# Mutating an antibody Fv against an AraC family transcriptional regulator

The target is an AraC family transcriptional regulator from Pseudomonadota, possibly a single domain of it.

Target sequence: MALRKFHEDPARAWSVAQLAREAALSRSGFFERFSRVMGVSPMTYLLTWRMALAKQWLCQDKMAVSEVAQRTGYGSSSTFTVAFTRHTGVSPARYGRTKTPVIAAG

Starting Fv, numbered sequentially along each chain: VH: QVQLQQSGPELVKPGASVKISCKASGYFFDFFYINWVKQRPGQGLEWIGRINPYNGKTNYSEKFKGKATLTADKSSSTAYMHLSSLTSVDSAVYFCARTHLIPLPGGNGPYWGQGTSVTVSS VL: DILLTQSPAILSVSPGERVSLSCRASQSISDYLHWYQQRTNGSPRPLIKYASNLVSGIPSRFSGSGSGTDFTLNINSVESEDIADYFCQQVYSLPLTFGAGTKLELK

Predicted complex (target, then binder):
Amino acid sequence: MALRKFHEDPARAWSVAQLAREAALSRSGFFERFSRVMGVSPMTYLLTWRMALAKQWLCQDKMAVSEVAQRTGYGSSSTFTVAFTRHTGVSPARYGRTKTPVIAAG
Amino acid sequence: QVQLQQSGPELVKPGASVKISCKASGYFFDFFYINWVKQRPGQGLEWIGRINPYNGKTNYSEKFKGKATLTADKSSSTAYMHLSSLTSVDSAVYFCARTHLIPLPGGNGPYWGQGTSVTVSS
Amino acid sequence: DILLTQSPAILSVSPGERVSLSCRASQSISDYLHWYQQRTNGSPRPLIKYASNLVSGIPSRFSGSGSGTDFTLNINSVESEDIADYFCQQVYSLPLTFGAGTKLELK
Repeated sequence: MALRKFHEDPARAWSVAQLAREAALSRSGFFERFSRVMGVSPMTYLLTWRMALAKQWLCQDKMAVSEVAQRTGYGSSSTFTVAFTRHTGVSPARYGRTKTPVIAAG
Repeated sequence: QVQLQQSGPELVKPGASVKISCKASGYFFDFFYINWVKQRPGQGLEWIGRINPYNGKTNYSEKFKGKATLTADKSSSTAYMHLSSLTSVDSAVYFCARTHLIPLPGGNGPYWGQGTSVTVSS
Repeated sequence: DILLTQSPAILSVSPGERVSLSCRASQSISDYLHWYQQRTNGSPRPLIKYASNLVSGIPSRFSGSGSGTDFTLNINSVESEDIADYFCQQVYSLPLTFGAGTKLELK
């Protein structure tokens, strides 16, 4: 249930408390269950998911950085750019100009 | 605890078909790929394809297009692989494996089923 | 399709030796490479994900390195339980592909 909420609305400013409420669990209960099933914290998963979407939108859809920032839930293009660059090592603008191969995920 | 339980061994004649099941438990079935992998005796592993159970989308290795058909039943948390027009080269152990929909280095798994032996003999 | 070439095909070792298993990709796959152990009649067991990330529950004597086209699995002191086949897998692009494997055996 809560995992679907992540995927349907990655831009929402999710907190552990909100996700626990959607799952009808305590904060610690949700964190423990999610971490056991997924192998990472809920916030790490959301960040990684947002960055995977951002990569696809920048490279394959050629989406503007400002729109990607909005869709991934960042308050500004500059905040998104800092996070994306930390995650990938490359600015969103440079990333979008490269020929990125299809990532299989696995 | 994540578990993939596959159906039992199959002994079939050439020309027949078989449907292998992979029942998942302990996780959110809809939000992970189920991959299928073939292993012939004394040979390596071959990726057959994968299915996204949420939307039913599949990807197949070109070698297995027309041979394998992947389906998933969300209500029973079960993935299926149908193999058609079986011949001796289809005799193998077939595995299902759960993988994340995105690259996730810190994530758990991949998790593998125990394998299903298929023997095609005349 | 991305070809993964593993060498050597068979490696004979004594307990306590350090071993290195090679996997070479036919094109750059970044760090999108997994290593598996498979014992006789067993399912593949993940050891290393994304070239260097040790899977939870795997002994620390296993480590992985490499990026691009050349990858290495290291076992820093082989134990008898490590006798198995070892496969690499690329998860960079479809179709997913595996190396042919290295059989690790005792002298």

Every structure and effect on binding here is a computed prediction, plausible at best, and none has been measured.

## Round 1: heavy-chain isoleucine 102 to proline, light-chain tyrosine 32 to phenylalanine

With these two mutations, predicted affinity is much lower. In the parent, heavy-chain Ile102 in CDR-H3 rests against a target helix at Tyr45, Thr48, Trp49 and Ala52, while light-chain Tyr32 has no consistent contact. The variant cannot be placed reliably. Proline may distort the loop and cover less of this hydrophobic patch, though its effect is not isolated.

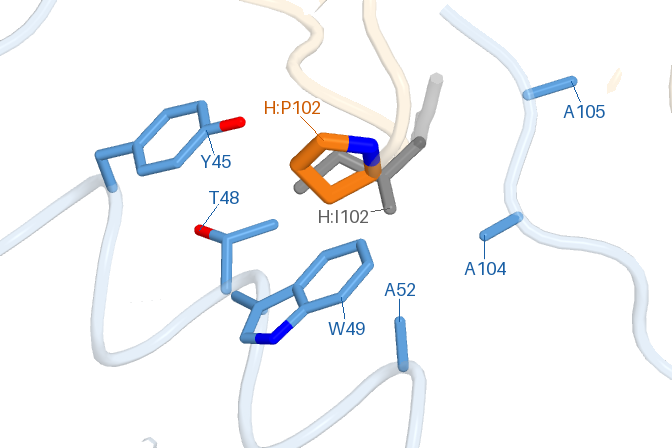
Heavy-chain isoleucine 102 to proline near target Tyr45, Thr48, Trp49 and Ala52, with the old side chain gray, the new one orange and target residues blue. The close-ups each come from a single predicted structure, whose polar contacts are dashed; the text counts only contacts that most of the models share.

## Round 2: light-chain tyrosine 50 to arginine

Arginine here is predicted to diminish binding. The parent's tyrosine, in CDR-L2, only grazes target Gly106, and the variant has no dependable binding geometry. Losing so slight a contact does not explain the result. The parent stays.

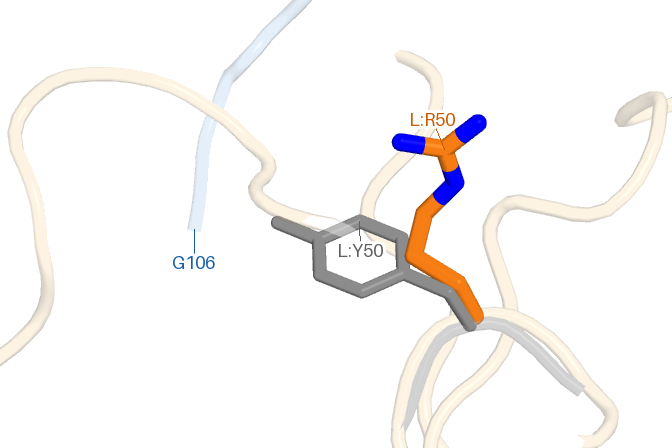
Light-chain tyrosine 50 to arginine, overlaid on the parent's pose beside target Gly106.

## Round 3: heavy-chain isoleucine 102 to tryptophan and leucine 104 to phenylalanine

The pair brings a large predicted loss. Heavy-chain Ile102 and Leu104 share target Tyr45 and Thr48 in the parent, and the leucine also reaches target Val40. With both enlarged, no trustworthy complex emerges. The rings may crowd the helix, but either mutation could be responsible.

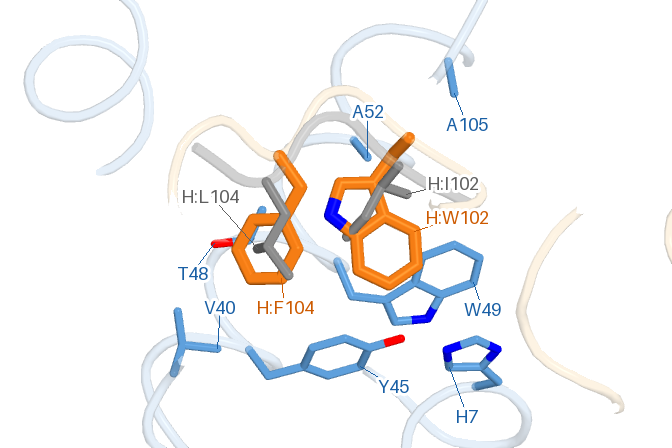
Heavy-chain isoleucine 102 to tryptophan and leucine 104 to phenylalanine, with target Val40, Tyr45, Thr48 and Trp49.

## Round 4: light-chain tyrosine 50 to phenylalanine

Predicted binding is essentially unchanged. Phenylalanine brushes target Gly106 as tyrosine does, while elsewhere heavy-chain Phe28 loses target Leu3. The hydroxyl appears dispensable, and the contrast with arginine suggests that a neutral ring suits this position better than a positive charge. The mutation is not kept.

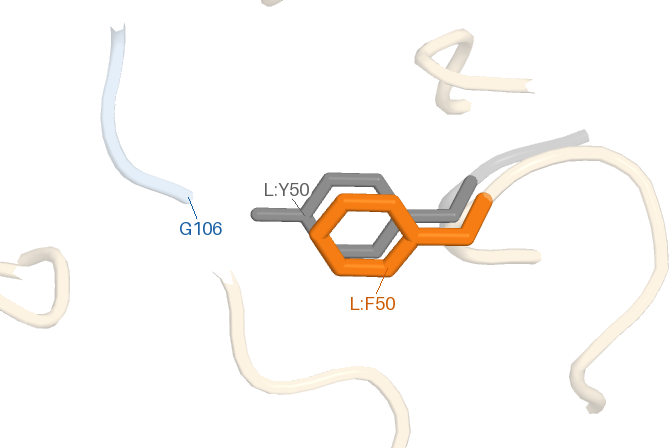
Light-chain tyrosine 50 to phenylalanine beside target Gly106.

## Round 5: heavy-chain proline 103 to phenylalanine and asparagine 108 to methionine

Predicted binding is far weaker. In the parent, heavy-chain Pro103 lightly touches target Thr48, and heavy-chain Asn108 hydrogen-bonds to the backbone of target Val37 and, through its own backbone, to that of Met38. The variant's placement is uncertain. Methionine cannot replace the amide's hydrogen bond, and removing proline may loosen CDR-H3, so either could contribute.

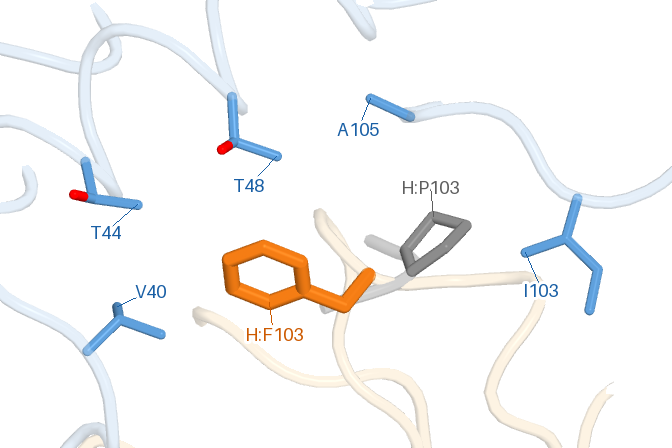
Heavy-chain proline 103 to phenylalanine, with target Val40, Thr44, Thr48 and Ile103.

## Round 6: heavy-chain phenylalanine 31 to leucine

Leucine leaves predicted affinity about level. The parent's ring, in CDR-H1, lies against target Leu3, Arg4 and His7. Leucine keeps only Leu3, which heavy-chain Phe28 now loses. A smaller hydrophobic residue seems adequate in this parent, but it is not carried forward.

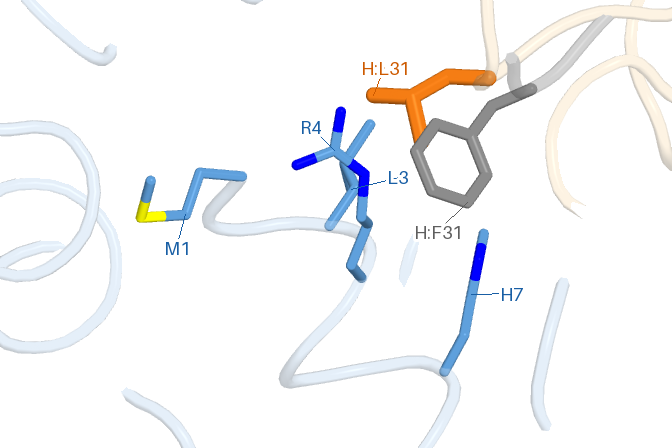
Heavy-chain phenylalanine 31 to leucine, with target Met1, Leu3, Arg4 and His7.

## Round 7: heavy-chain aspartate 30 to threonine and isoleucine 102 to proline

Together these are predicted to diminish binding sharply. Threonine cannot keep the aspartate's salt bridge with target Arg4, proline again replaces the isoleucine on the target helix, and no reliable complex results. The proline, shared with round 1, is the likelier cause, although neither round tests it alone.

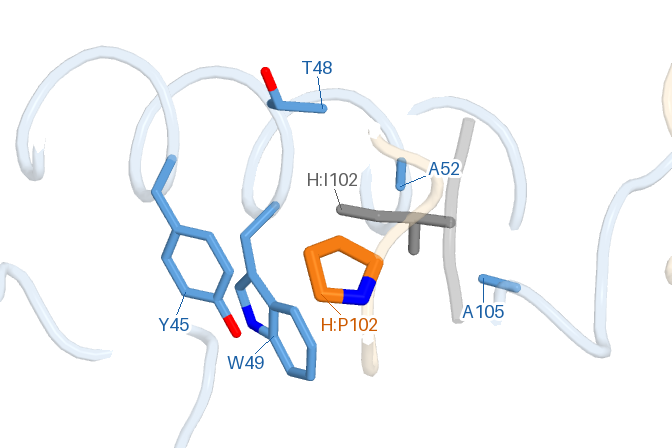
Heavy-chain isoleucine 102 to proline, with target Tyr45, Thr48, Trp49 and Ala52.

## Round 8: light-chain tyrosine 32 to leucine

There is no clear predicted gain or loss. Neither residue contacts the target consistently. Elsewhere, heavy-chain Tyr33 and Pro103 settle against target Ala105 and Ile103 respectively, and light-chain His34 against target Gly106. This extra packing on the target's C-terminal tail brings no evident benefit, and the parent stays.

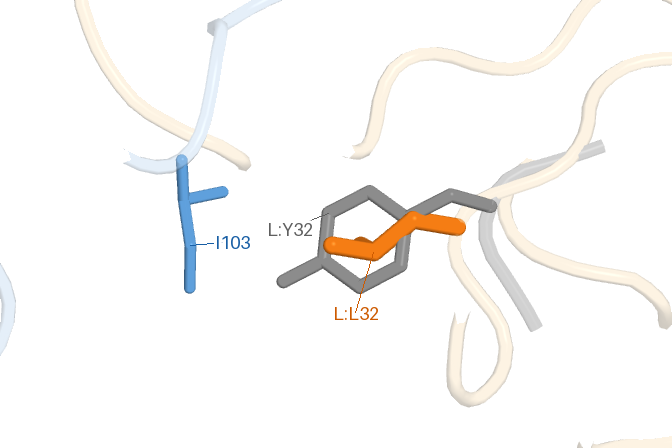
Light-chain tyrosine 32 to leucine near target Ile103.

## Round 9: heavy-chain phenylalanine 28 to isoleucine and asparagine 108 to tyrosine

Predicted binding is greatly reduced. The parent's heavy-chain Phe28 covers target Leu3 and Val37, while heavy-chain Asn108 bonds to the target backbone at Val37 and Met38. The new contacts are too uncertain to read. As in round 5, a larger residue replaces the asparagine, hinting that its compact amide matters, though losing the ring may also count.

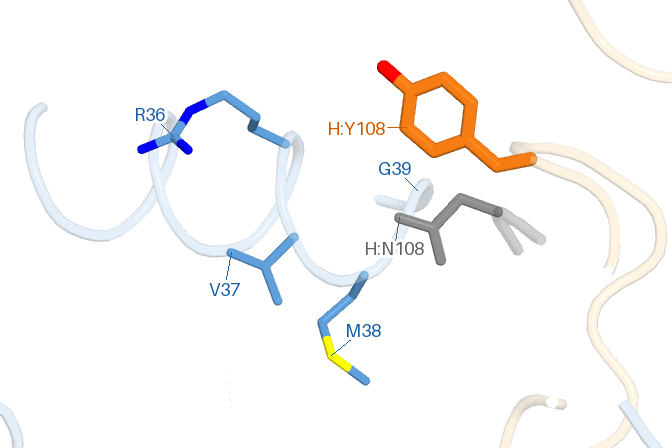
Heavy-chain asparagine 108 to tyrosine, with target Arg36, Val37, Met38 and Gly39.

## Round 10: heavy-chain tyrosine 33 to tryptophan, light-chain histidine 34 to serine

Predicted affinity hardly moves. Heavy-chain position 33 trades a faint touch on target Ala104 for one on Ala105. Light-chain Ser34 loses the histidine's hydrogen bond to the backbone of target Gly106, and heavy-chain Thr99 also stops packing there. The tail's tip may contribute little. Neither mutation is kept.

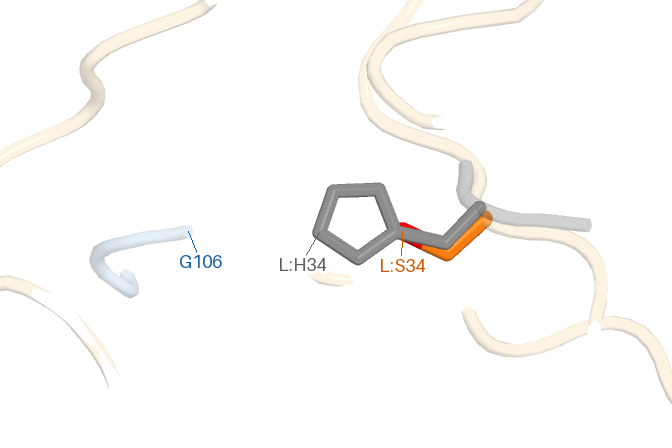
Light-chain histidine 34 to serine near target Gly106.

## Round 11: heavy-chain tyrosine 27 to glycine

Glycine here is predicted to boost binding greatly. The tyrosine has no stable target contact, and the glycine merely skims target Val37, so the explanation probably lies with its neighbours. Heavy-chain Phe28 gains target Arg33 and Phe34, and heavy-chain Phe31 gains target Phe6 while releasing Arg4.

Glycine removes bulk and permits backbone angles that other residues disfavor. Either property could let CDR-H1 seat its rings more fully against the target's helices. This variant becomes the parent.

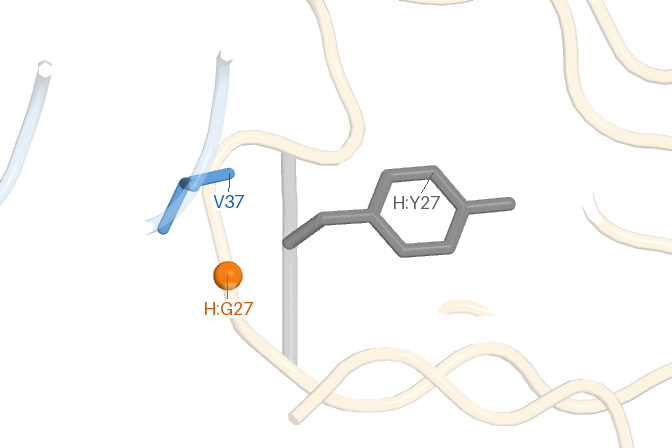
Heavy-chain tyrosine 27 to glycine beside target Val37.

## Round 12: heavy-chain isoleucine 102 to valine

Against the new parent, predicted binding is about the same. Valine, shorter by a carbon, retains target Trp49 and Ala52 but gives up Tyr45 and Thr48. A branched hydrophobic residue covering part of the patch appears sufficient. The parent keeps isoleucine.

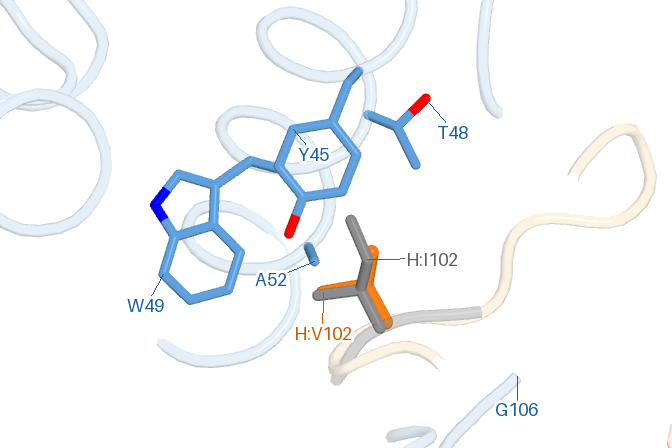
Heavy-chain isoleucine 102 to valine, with target Tyr45, Thr48, Trp49 and Ala52.

## Round 13: heavy-chain aspartate 30 to threonine and tyrosine 54 to serine

Predicted affinity is higher with this pair. In this parent, heavy-chain Asp30 no longer forms its salt bridge and only grazes target His7, whereas Thr30 hydrogen-bonds to His7 through its own backbone. Heavy-chain Tyr54 lies against target Arg4, His7 and Glu8 and bonds to the Arg4 backbone; serine keeps just the His7 contact.

Heavy-chain Phe28 also loses target Met1, and heavy-chain His100 loses a backbone hydrogen bond with target Gly106. With so much given up, the contacts explain the gain poorly, though a better fit around His7 is possible. Both mutations are carried forward.

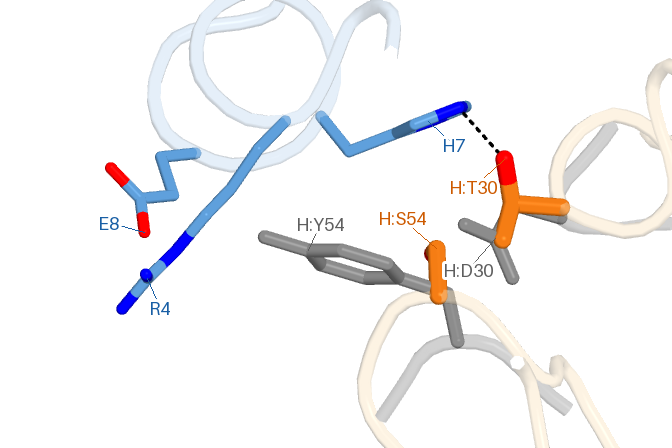
Heavy-chain tyrosine 54 to serine and aspartate 30 to threonine, with target Arg4, His7 and Glu8.

## Round 14: heavy-chain isoleucine 102 to phenylalanine, light-chain valine 91 to isoleucine

The combination gives a predicted gain. Heavy-chain Phe102 covers target Tyr45, Thr48, Trp49 and Ala52, as isoleucine does, and its ring may suit the aromatic residues there. Light-chain Val91 only skims the tail, while Ile91 makes a backbone-to-backbone hydrogen bond with target Ala104 and presses against Ala105 and Gly106.

Elsewhere, heavy-chain Phe28 gains target Met38, heavy-chain Leu101 loses target Trp49, and heavy-chain Lys74 comes close to the like-charged target Arg4. Neither mutation can be credited alone, and both enter the parent.

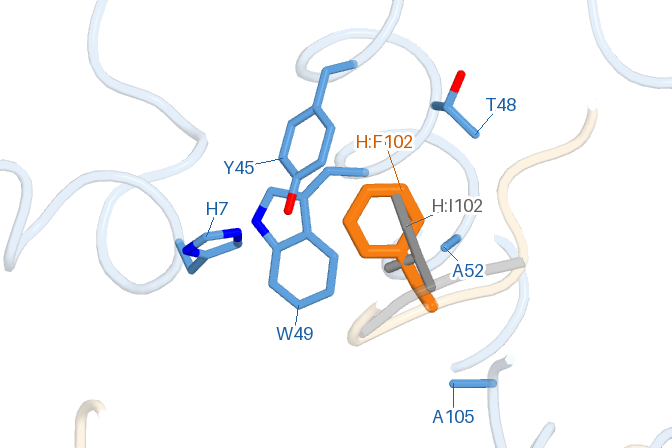
Heavy-chain isoleucine 102 to phenylalanine, with target Tyr45, Thr48, Trp49 and Ala52.

## Round 15: heavy-chain phenylalanine 32 to glutamate, light-chain tyrosine 92 to phenylalanine

Predicted binding is much weaker. Heavy-chain Phe32 sits on target Val37 and Met38, whereas glutamate scarcely reaches Met38. Light-chain Phe92 keeps target Pro101 and the backbone bond with Ala104, exchanging Ile103 for Thr100. Heavy-chain Arg50 loses its hydrogen bond to target Ala104. A charge facing hydrophobic residues seems the likelier cause, but it is not isolated. The parent stays.

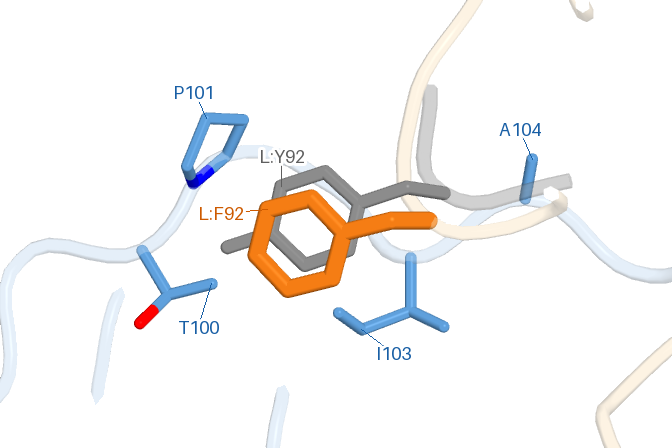
Light-chain tyrosine 92 to phenylalanine, with target Thr100, Pro101, Ile103 and Ala104.

## Round 16: heavy-chain phenylalanine 32 to lysine and threonine 99 to serine

These mutations lower predicted affinity. Heavy-chain Lys32 holds target Met38, perhaps through its aliphatic stem, but loses Val37. Heavy-chain position 99 touches the tail only faintly with either residue. Heavy-chain Phe28 also comes away from target Phe30, Arg33 and Phe34, suggesting that the ring at position 32 helps hold CDR-H1 in place. Neither mutation is kept.

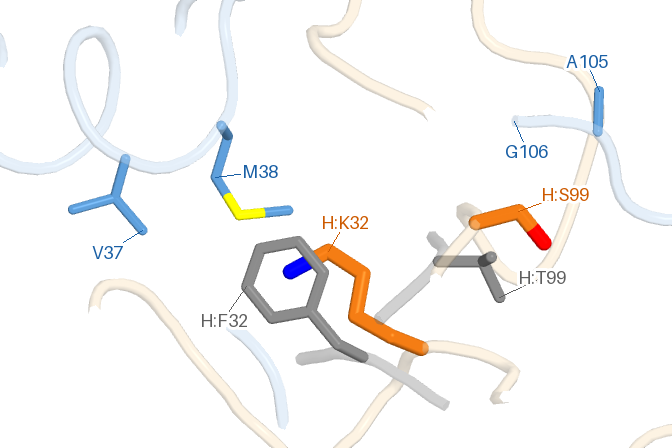
Heavy-chain phenylalanine 32 to lysine and threonine 99 to serine, with target Val37, Met38, Ala105 and Gly106.

## Round 17: heavy-chain phenylalanine 31 to tyrosine and tyrosine 33 to leucine

The predicted loss is large. Heavy-chain Phe31 now nestles among target Leu3, Phe6, His7, Phe34, Met38 and Tyr45; tyrosine loses Phe6, His7 and Tyr45. Heavy-chain position 33 shifts its marginal contact from target Ala104 to Ala105. Heavy-chain Arg50 loses its bond to Ala104, and light-chain Ile91 its packing on Ala105. The added hydroxyl may fit poorly in a mostly nonpolar pocket, though the looser hold on the tail could also matter. The parent stays.

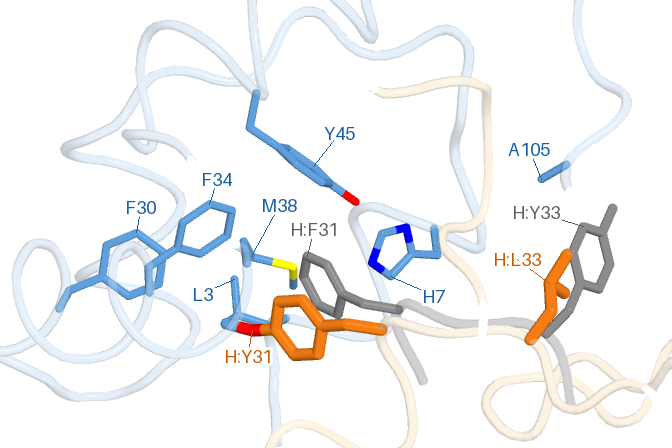
Heavy-chain phenylalanine 31 to tyrosine and tyrosine 33 to leucine, with target Leu3, His7, Phe34, Met38, Tyr45 and Ala105.

## The best design and what the predictions favor

The round 14 variant is the best overall, with predicted affinity far higher than at the start. It carries heavy-chain tyrosine 27 to glycine, aspartate 30 to threonine, tyrosine 54 to serine and isoleucine 102 to phenylalanine, plus light-chain valine 91 to isoleucine.

Final sequence: VH: QVQLQQSGPELVKPGASVKISCKASGGFFTFFYINWVKQRPGQGLEWIGRINPSNGKTNYSEKFKGKATLTADKSSSTAYMHLSSLTSVDSAVYFCARTHLFPLPGGNGPYWGQGTSVTVSS VL: DILLTQSPAILSVSPGERVSLSCRASQSISDYLHWYQQRTNGSPRPLIKYASNLVSGIPSRFSGSGSGTDFTLNINSVESEDIADYFCQQIYSLPLTFGAGTKLELK

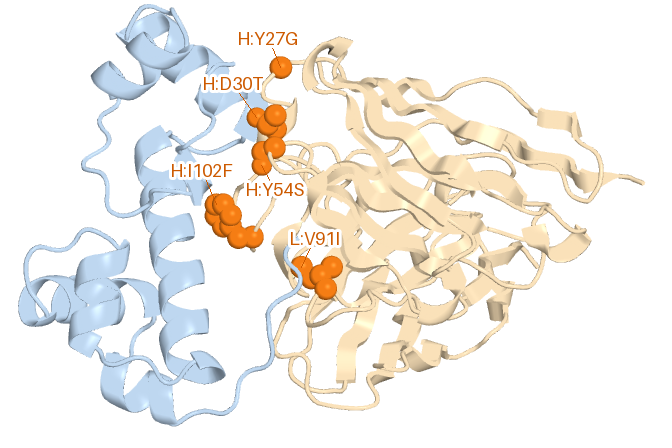
The final complex, with the target pale blue, the binder pale orange and side chains that differ from the start as orange spheres.

The predictions favor hydrophobic cover of the target's helices. Heavy-chain Phe28, Phe31 and Phe32 supply nonpolar rings around target Phe34, Val37 and Met38, apparently helped by heavy-chain Gly27, the only mutation to give a predicted gain alone. Heavy-chain positions 102 and 104 cover the patch around target Tyr45 and Thr48. Valine, isoleucine and phenylalanine are all accommodated at 102, with leucine at 104.

Hydrogen bonds to the target backbone complete the modelled interface. A small amide suits heavy-chain position 108, beside target Arg36 to Met38. Heavy-chain Arg50 and the backbones of light-chain Ile91 and Tyr92 hold target Ala104, while those light-chain side chains lie along the tail.

The predictions disfavor arginine at light-chain position 50. On the weaker evidence of paired mutations, the heavy-chain changes to avoid are a charge at 32, proline at 102, larger residues at 108, tryptophan at 102 with phenylalanine at 104, and tyrosine at 31 with leucine at 33.